The target was a DUF2188 domain-containing protein from unclassified Mesotoga.

Target sequence: MDHHEELRKIPSISEEIIENIYHVRPHEGSWIVDHESEERIIHRFDEKDDTITAASELAGSSPEGKLVIHDSKGNVDRDETVRIR

Starting nanobody, numbered sequentially along the chain: DVQLVESGGGLVQAGGSLGLSCAASGTISSNNIMGWYRQAPGKQREMVATSSSGGRTSYADSAKGRFTISRDNAKNTVYLQMNSLKPEDTAVYYCNYLDFSPSGTIDIYWGQGTQVTVSS

The predicted pose of the binder on its target:
């Protein structure tokens, strides 16, 4: 008998939290921008810096926008508040 | 605050060359990314080339082999040399500056834009 795997509720589906957070992460030899909960790739670039810039523009367009930047191994490197000046 | 001053746009014949510059002044961080973006009428703004304060550069596929980004860190100025220009390069070119604060904030600045028109 397999060990019981608890049915996990999907983490909060709060629209405020989802709409404010973007990620920059490695993906198949490139870098991508995706939204915290949407699981679709919004942008893809060969270079991390370009990906950060695109993601920052997206995050900065939202009130209190956030950007989670991952390292090349996929771990969170830093978490930034983004503002367009 | 940071101010960006762009220059160098204009009208050029296809196959020609044009150089853009963008000087950043004010409170400049040691950790920043400067770049060039462009927007043609009815299209979304797209990356052309970027240069980090640490020396990394990158180019959009449409720019590779024709455009060269360079920077002078002492002057906080970025340059875009555009060669072999084509009519599809016609756009407003914007300077972009990302400031990475030690306090965990990214501040994004955009220039006013400079028009580049490539006639066939």
């Amino acid at each position: 008998m397999d060990h019981h795997e608890e049915l996990r509720k999907i983490p909060s589906i709060s629209e405020e939290i989802i709409e404010n957070i973007y990620h920059v992460r490695p993906h198949e030899g490139s870098w991508i921008v995706d939204h915290e909960s949407e699981e679709r790739i919004i942008h893809r670039f060969d270079e991390k810096d370009d990906t950060i810039t695109a993601a920052s523009e997206l995050a900065g367009s939202s009130p209190e926008g956030k950007l989670v930047i991952h390292d090349s191994k996929g771990n969170v490197d830093r978490d930034e508040t983004v503002r367009i000046r | 605050d940071v101010q960006l001053v762009e220059s160098g746009g204009g009208l050029v014949q296809a196959g020609g060359s044009l150089g853009l510059s963008c000087a950043a002044s004010g409170t400049i961080s040691s950790n920043n990314i400067m770049g060039w973006y462009r927007q043609a009428p009815g299209k979304q703004r797209e990356m052309v080339a970027t240069s980090s304060s640490g020396g990394r550069t990158s180019y959009a596929d449409s720019a590779k082999g024709r455009f060269t980004i360079s920077r002078d860190n002492a002057k906080n100025t970025v340059y875009l040399q555009m060669n072999s220009l084509k009519p599809e390069d016609t756009a407003v070119y914007y300077c972009n500056y990302l400031d990475f604060s030690p306090s965990g904030t990214i501040d994004i600045y955009w220039g006013q834009g400079t028009q580049v028109t490539v006639s066939s």

All structures and effects described here were computed, and none was confirmed by experiment.

The first mutant carried S52N in CDR2 and was predicted to boost binding greatly over the starting design. The nanobody's Ser52 had only grazed Asp49, on the target's helix, whereas Asn52 formed a hydrogen bond with it. The longer amide side chain probably brought a donor within reach of the carboxylate. This mutant became the running best.

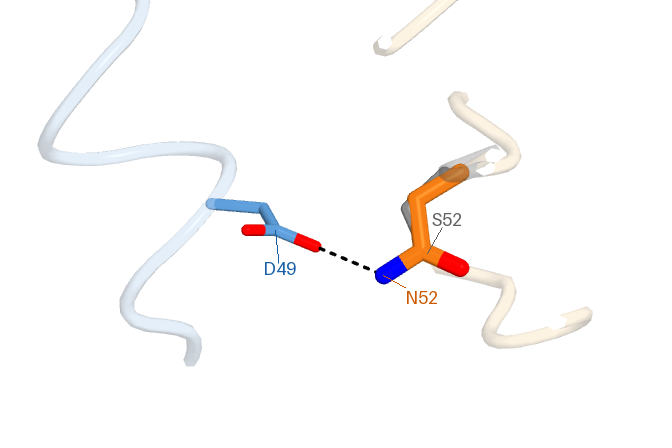
S52N beside target Asp49, with the old side chain in gray, the new one in orange and the target in blue. Throughout, dashed lines are the polar contacts of just the one model drawn; a bond that most other predictions lack is treated as absent in the text.

With L98Y in CDR3, computed binding went down relative to the running best. Leu98 had rested against Thr53 of the target helix, and Tyr98 extended that contact to Ser56. Elsewhere, the nanobody's Ile33 reached target Thr53, but its Thr50 and Trp110 lost their hydrogen bonds to target Asp50 and Glu57, respectively. The bulkier ring may have shifted the nanobody along the helix. Leucine was retained.

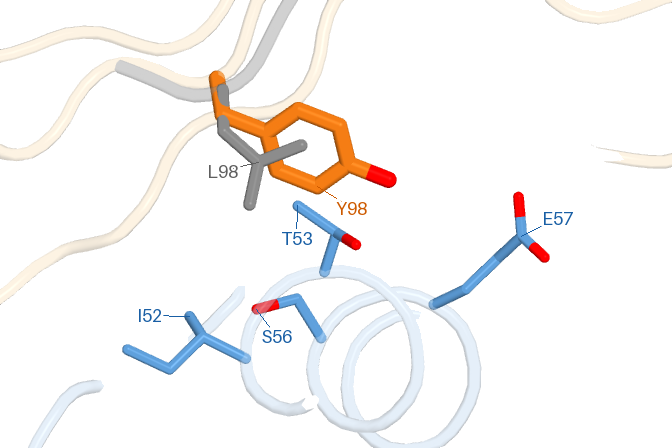
L98Y with target Ile52, Thr53, Ser56 and Glu57.

D107G, also in CDR3, was expected to hurt binding severely and was not kept. Asp107 had formed salt bridges with the target's Arg83 and Arg85. The mutant could not be placed on the target with confidence, so its contacts were unknown. Loss of the complementary charge was a plausible cause, as was the flexibility that glycine would add between residues whose backbones paired with the target.

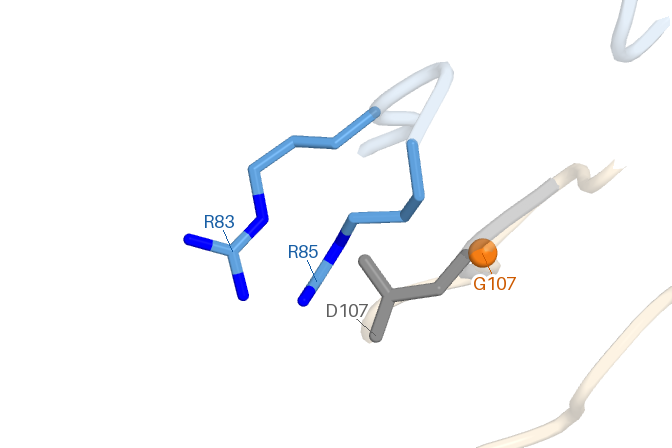
D107G with target Arg83 and Arg85.

The CDR3 substitution I106Y left computed binding essentially unchanged. Ile106 had lain against target Glu80 and Val82. Tyr106 kept the Glu80 contact, reached Ile52, Leu67 and Ile69, and hydrogen-bonded to Arg78, while the backbone bonds to target Thr81 and Arg83 persisted. The nanobody's Met47 and Phe100 also gained contacts, but its Ile108 came away from target Ser56 and Val82. Gains and losses may have cancelled, and the running best kept Ile106.

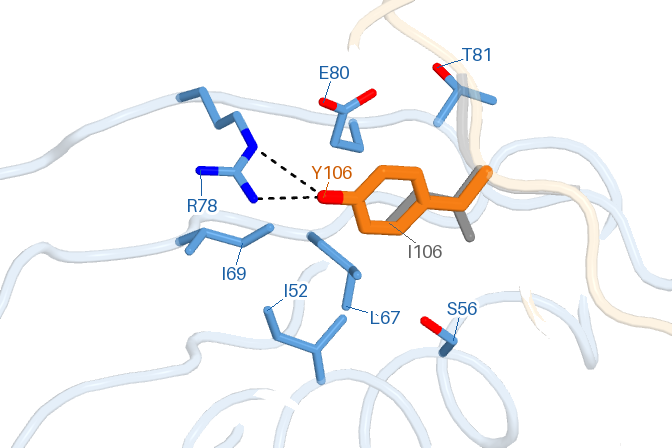
I106Y with target Ile52, Ser56, Leu67, Ile69, Arg78, Glu80 and Thr81.

N96D, at the base of CDR3, was predicted to diminish binding. Both asparagine and aspartate made only marginal contact with target Thr53, so the local contacts explained little. The nanobody's Trp110 did lose its hydrogen bond to target Glu57, and an added negative charge may have been unwelcome near this acidic helix. Asn96 stayed.

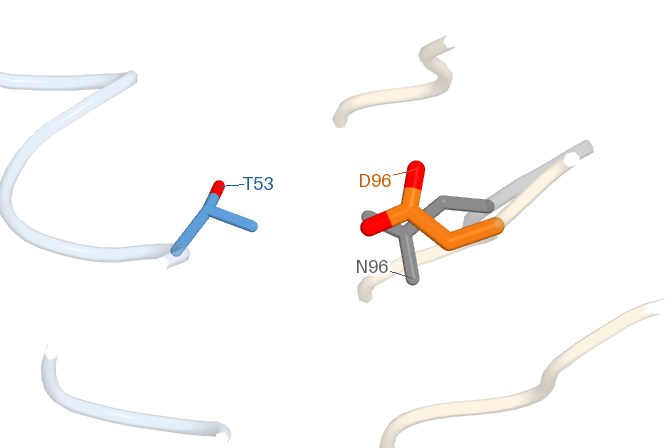
N96D with target Thr53.

For I106N, computed binding went down sharply. Asn106 preserved the backbone pairing and hydrogen-bonded to target Glu80, but gave up the isoleucine's packing on Glu80 and Val82. The nanobody's Thr105 and Trp110 also lost hydrogen bonds, and new contacts from its Met47 and Arg56 did not make up the deficit. A small polar group seemed a poor replacement for nonpolar bulk here, and the mutant was discarded.

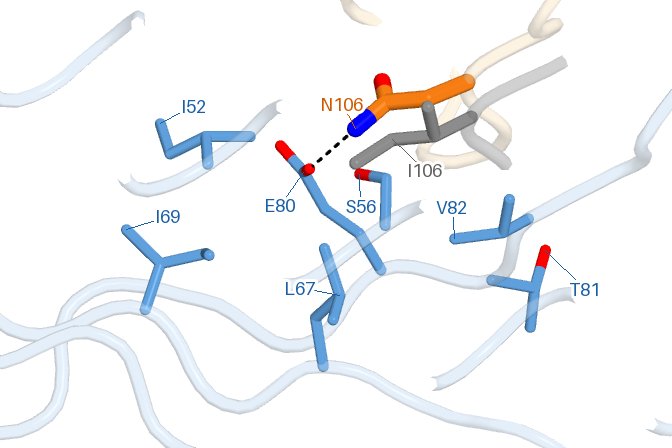
I106N with target Ile52, Ser56, Leu67, Ile69, Glu80, Thr81 and Val82.

I108M, further along CDR3, was expected to help binding. Ile108 had packed against target Ser56, Val82 and Ile84. Met108 left Val82 but kept the others and added Thr53 and Glu57, with its backbone still bonded to target Arg83 and Arg85. The long, unbranched side chain apparently spanned the space from the target's strand to its helix more effectively. Although the nanobody's Thr105 lost contact with target Arg83, this mutant, S52N+I108M, became the running best.

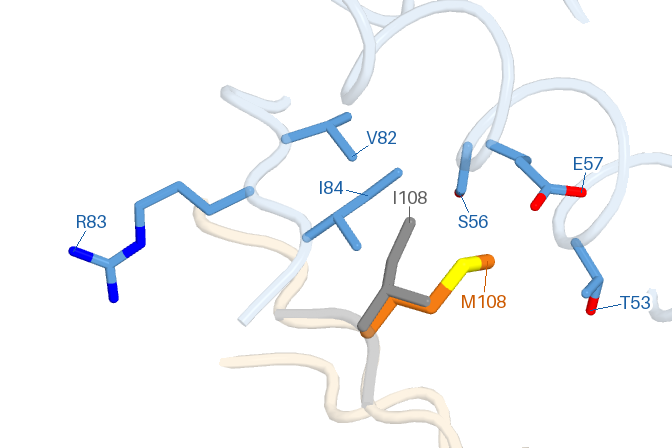
I108M with target Thr53, Ser56, Glu57, Val82, Arg83 and Ile84.

At the same position, M108E was predicted to diminish binding strongly. Glu108 held on to the backbone bonds and to target Ile84, but no longer packed on the helix at Thr53, Ser56 or Glu57. Its carboxylate instead sat close to that of Glu57. Charge repulsion and lost packing probably both contributed, and methionine was retained.

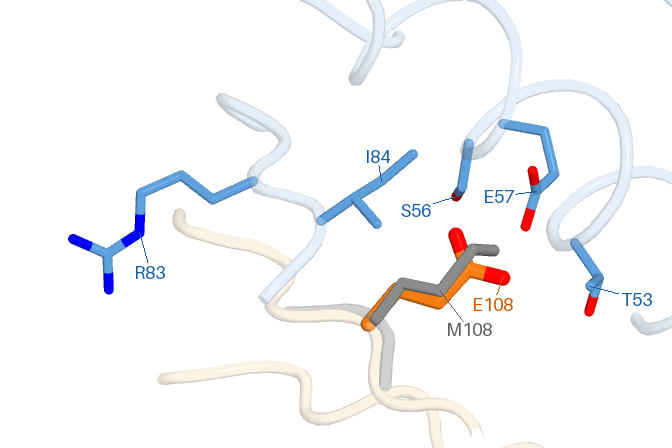
M108E with target Thr53, Ser56, Glu57, Arg83 and Ile84.

N31V in CDR1 made no appreciable difference to computed binding. Asn31 had merely brushed target Arg78, and Val31 had no consistent contact with the target. The nanobody's Leu98 picked up target Ser56 without evident benefit. Position 31 appeared peripheral, and the substitution was not carried forward.

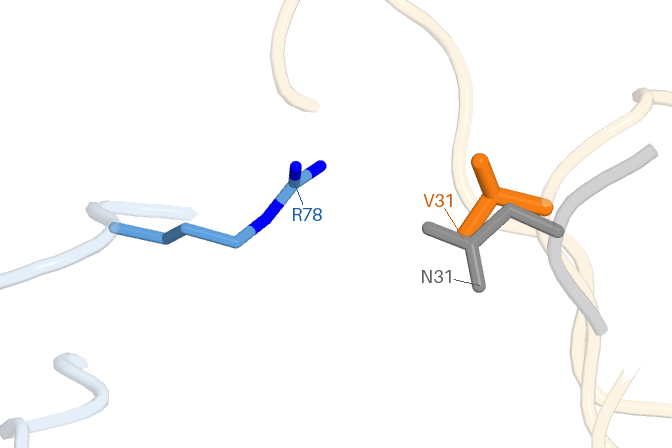
N31V with target Arg78.

Returning to CDR2, N52T was expected to hurt binding. Thr52 still touched target Asp49 but lacked the hydrogen bond made by Asn52, and a new salt bridge from the nanobody's Arg56 to Asp49 did not compensate. Like the original serine, threonine probably held its hydroxyl too close to the backbone to bond well with the carboxylate. Asn52 was kept.

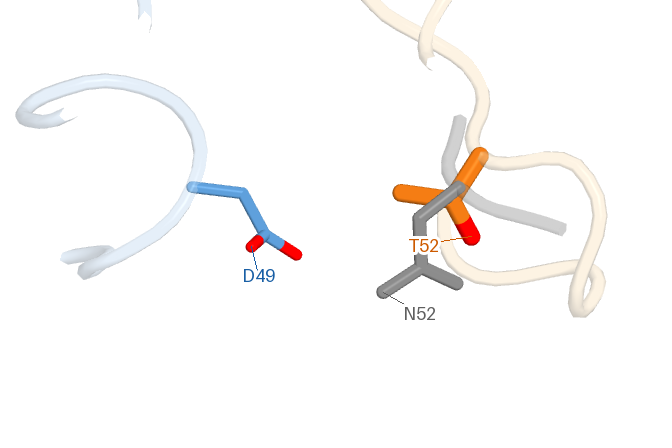
N52T with target Asp49.

When I33H was introduced into CDR1, computed binding went down. His33 packed on target Asp49, as Ile33 had, and added a hydrogen bond to target Thr53. However, the nanobody's Thr50 and Ser58 both lost their hydrogen bonds to target Asp50, and its Met108 lost contact with Thr53. The imidazole seemed to gain its bond at the expense of the surrounding network, even though the nanobody's Arg56 now formed a salt bridge with Asp50. The running best was unchanged.

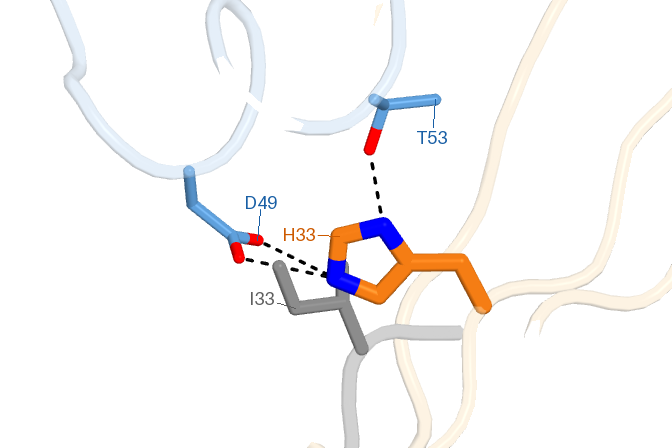
I33H with target Asp49 and Thr53.

The CDR2 substitution S58E was predicted to diminish binding. Ser58 had touched target Glu47 and hydrogen-bonded to Asp50. Glu58 bonded instead to the backbone of target Lys48, Asp49 and Asp50, at the start of the helix, where free amide groups can accommodate a carboxylate. This also placed it near the negative charges of Glu47 and Asp49, which probably outweighed the new bonds. Serine remained.

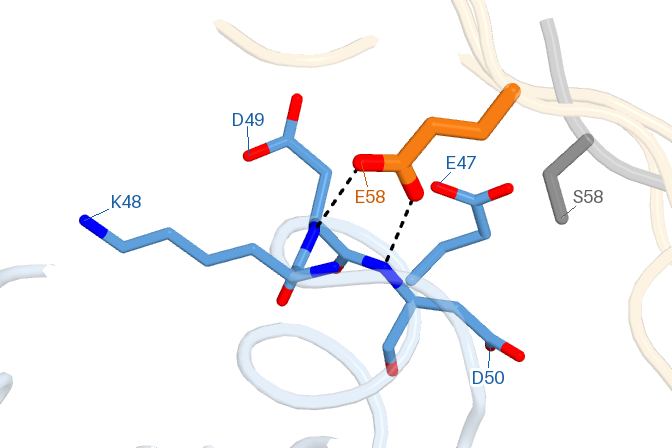
S58E with target Glu47, Lys48, Asp49 and Asp50.

With S58N, computed binding went down steeply, and the mutant was set aside. Asn58 lay against target Glu47 and Asp50 but did not reproduce the serine's hydrogen bond to Asp50. Because this neutral residue fared worse than glutamate, charge alone could not account for the preference at this position. The precise placement of the small hydroxyl seemed to matter.

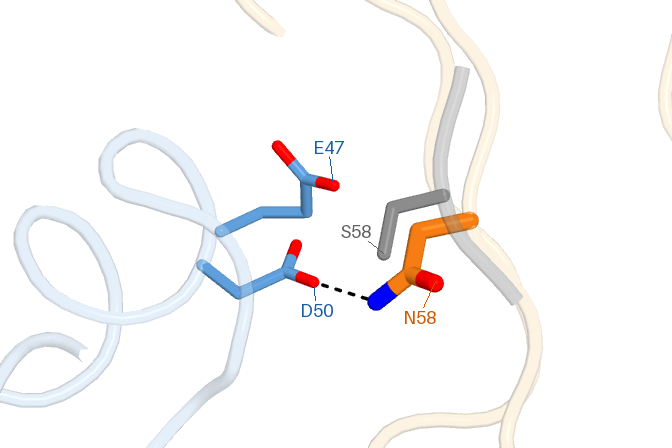
S58N with target Glu47 and Asp50.

I106Y was then tested on the running best containing Met108, where it was predicted to boost binding. As before, the tyrosine traded the isoleucine's contact with target Val82 for packing on Ile52, Leu67 and Ile69 and a hydrogen bond to Arg78. The nanobody's Met47 gained contacts with target Phe45 and Asp50, and its Leu98 with target Ser56, while its Asp107 lost the salt bridge to target Arg85. This time residue 108 kept its contacts. Since the two backgrounds differed only at that position, flexible methionine may have accommodated the ring better than isoleucine had. S52N+I106Y+I108M became the running best.

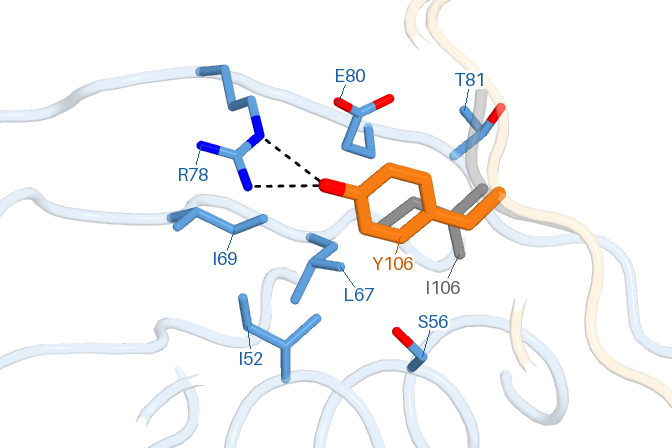
I106Y with target Ile52, Ser56, Leu67, Ile69, Arg78, Glu80 and Thr81.

Y106T was expected to hurt binding badly. Thr106 kept the backbone pairing, touched target Val82 and hydrogen-bonded to Glu80, but no longer reached Ile52, Leu67, Ile69 or Arg78. The nanobody's Met47, Phe100 and Thr105 also lost contacts, although its Asp107 regained target Arg85. As with asparagine, a short polar side chain presumably left the hydrophobic patch between helix and sheet poorly covered. Tyrosine was retained.

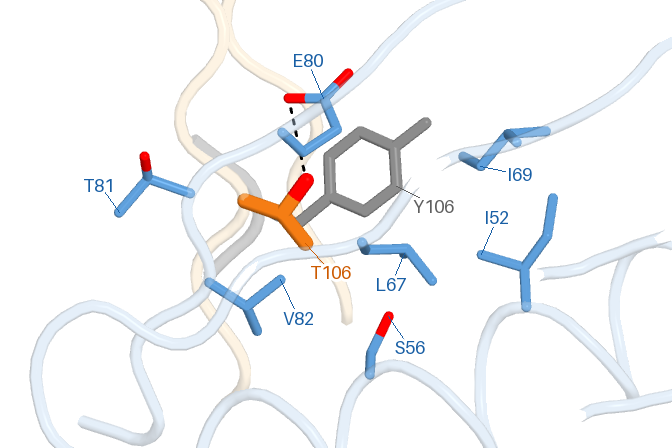
Y106T with target Ile52, Ser56, Leu67, Ile69, Glu80, Thr81 and Val82.

For S58H in CDR2, computed binding went down by a wide margin. His58 made only glancing contact with target Asp50, in place of the serine's hydrogen bond, and the nanobody's Met47 separated from target Phe45 and Asp50. Salt bridges gained by its Arg56 and Asp107 did not offset this. The ring was probably too large to take over the hydroxyl's role, and Ser58 stayed.

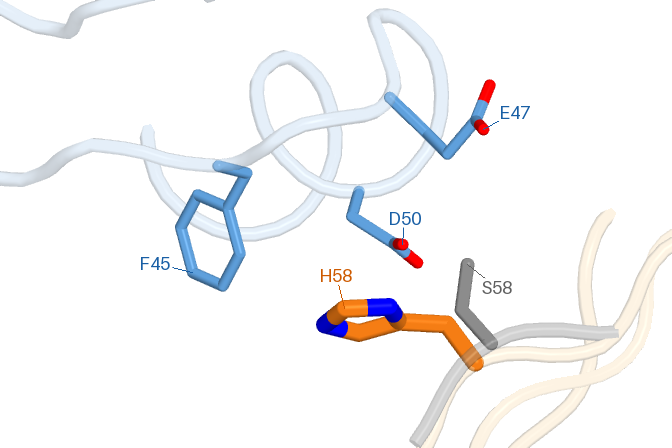
S58H with target Phe45, Glu47 and Asp50.

S101G in CDR3 was predicted to have little or no effect on binding. Ser101 had scarcely met target Glu80, and Gly101 made no stable contact. The salt bridge between the nanobody's Asp107 and target Arg85 reappeared without a clear gain. This side chain seemed dispensable, but the running best was left as it stood.

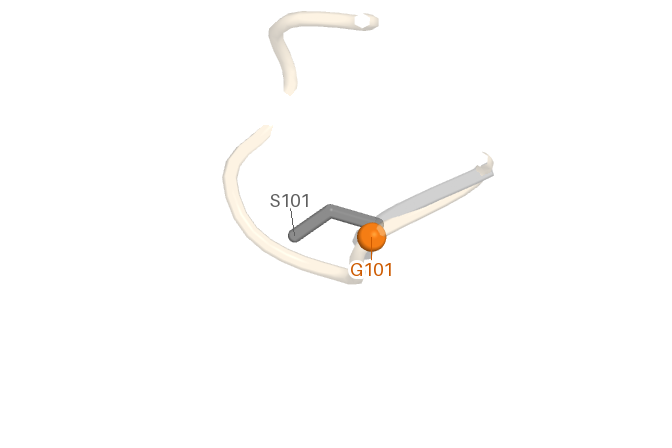
S101G, with no target residue near enough to be drawn.

Y109E, at the end of CDR3, was predicted to diminish binding drastically and was not adopted. Tyr109 had packed against target Arg85. Although glutamate might in principle have paired with that arginine, the mutant yielded no reliable model of the complex. The aromatic ring may have been needed to support the arginine or to hold the loop in shape, but these possibilities could not be distinguished.

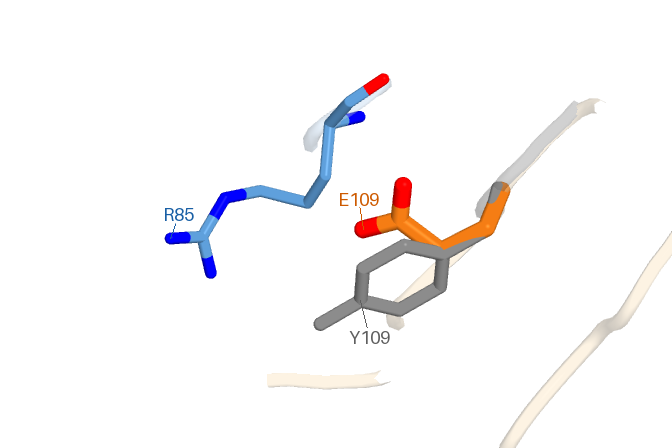
Y109E laid onto the earlier design's pose, with target Arg85.

S58N was tested again, now alongside Tyr106, and computed binding once more went down sharply. The hydrogen bond from Ser58 to target Asp50 gave way to a faint contact. The nanobody's Met47 lost target Phe45 and Asp50, and its Arg56 switched its salt bridge from target Glu47 to Asp50. Serine was therefore preferred in both backgrounds and was kept.

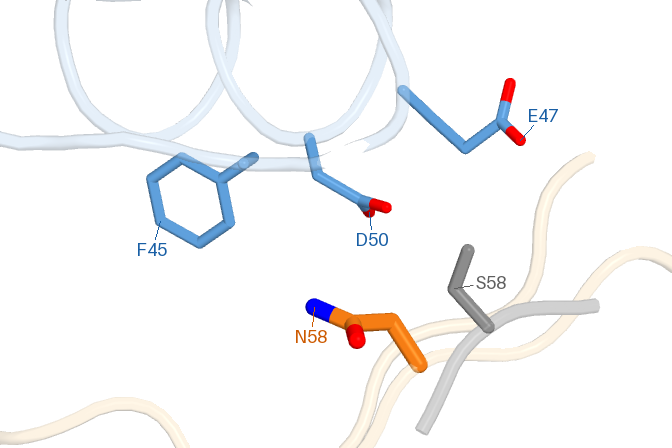
S58N with target Phe45, Glu47 and Asp50.

The best design overall was S52N+I106Y+I108M. Its interface was modelled with confidence, and its predicted binding was far stronger than that of the starting nanobody.

Final sequence: DVQLVESGGGLVQAGGSLGLSCAASGTISSNNIMGWYRQAPGKQREMVATSNSGGRTSYADSAKGRFTISRDNAKNTVYLQMNSLKPEDTAVYYCNYLDFSPSGTYDMYWGQGTQVTVSS

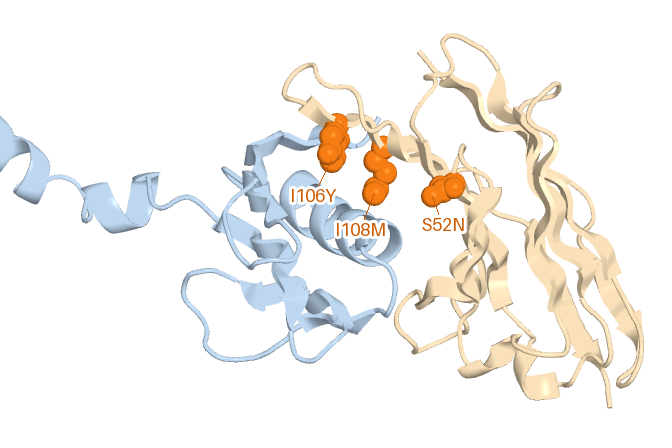
The whole final complex, with the target in pale blue, the nanobody in pale orange and the substituted side chains as orange spheres.

Taken together, the predictions favored a CDR3 that paired its backbone with the target from Thr81 to Arg85 and filled the space between that strand and the helix. Nanobody position 106 needed nonpolar bulk, ideally a tyrosine reaching target Ile52, Leu67, Ile69 and Arg78, and it did best with a flexible methionine at 108 spanning target Ile84 and the helix. Aspartate at 107 and tyrosine at 109 suited target Arg83 and Arg85. Against the target's acidic Asp49 and Asp50, the predictions favored well-placed neutral donors, namely asparagine at nanobody position 52 and serine at 58, supported by Thr50. The nanobody's aliphatic Ile33 and Leu98 were preferred over the rings tried in their place, whereas positions 31 and 101 tolerated the changes tested.

The predictions argued against short polar residues at nanobody position 106, larger residues at 58, glycine at 107 and acidic residues at 58, 96, 108 or 109. They also disfavored substitutions that won a new contact while disrupting the existing hydrogen bonds to the target's helix.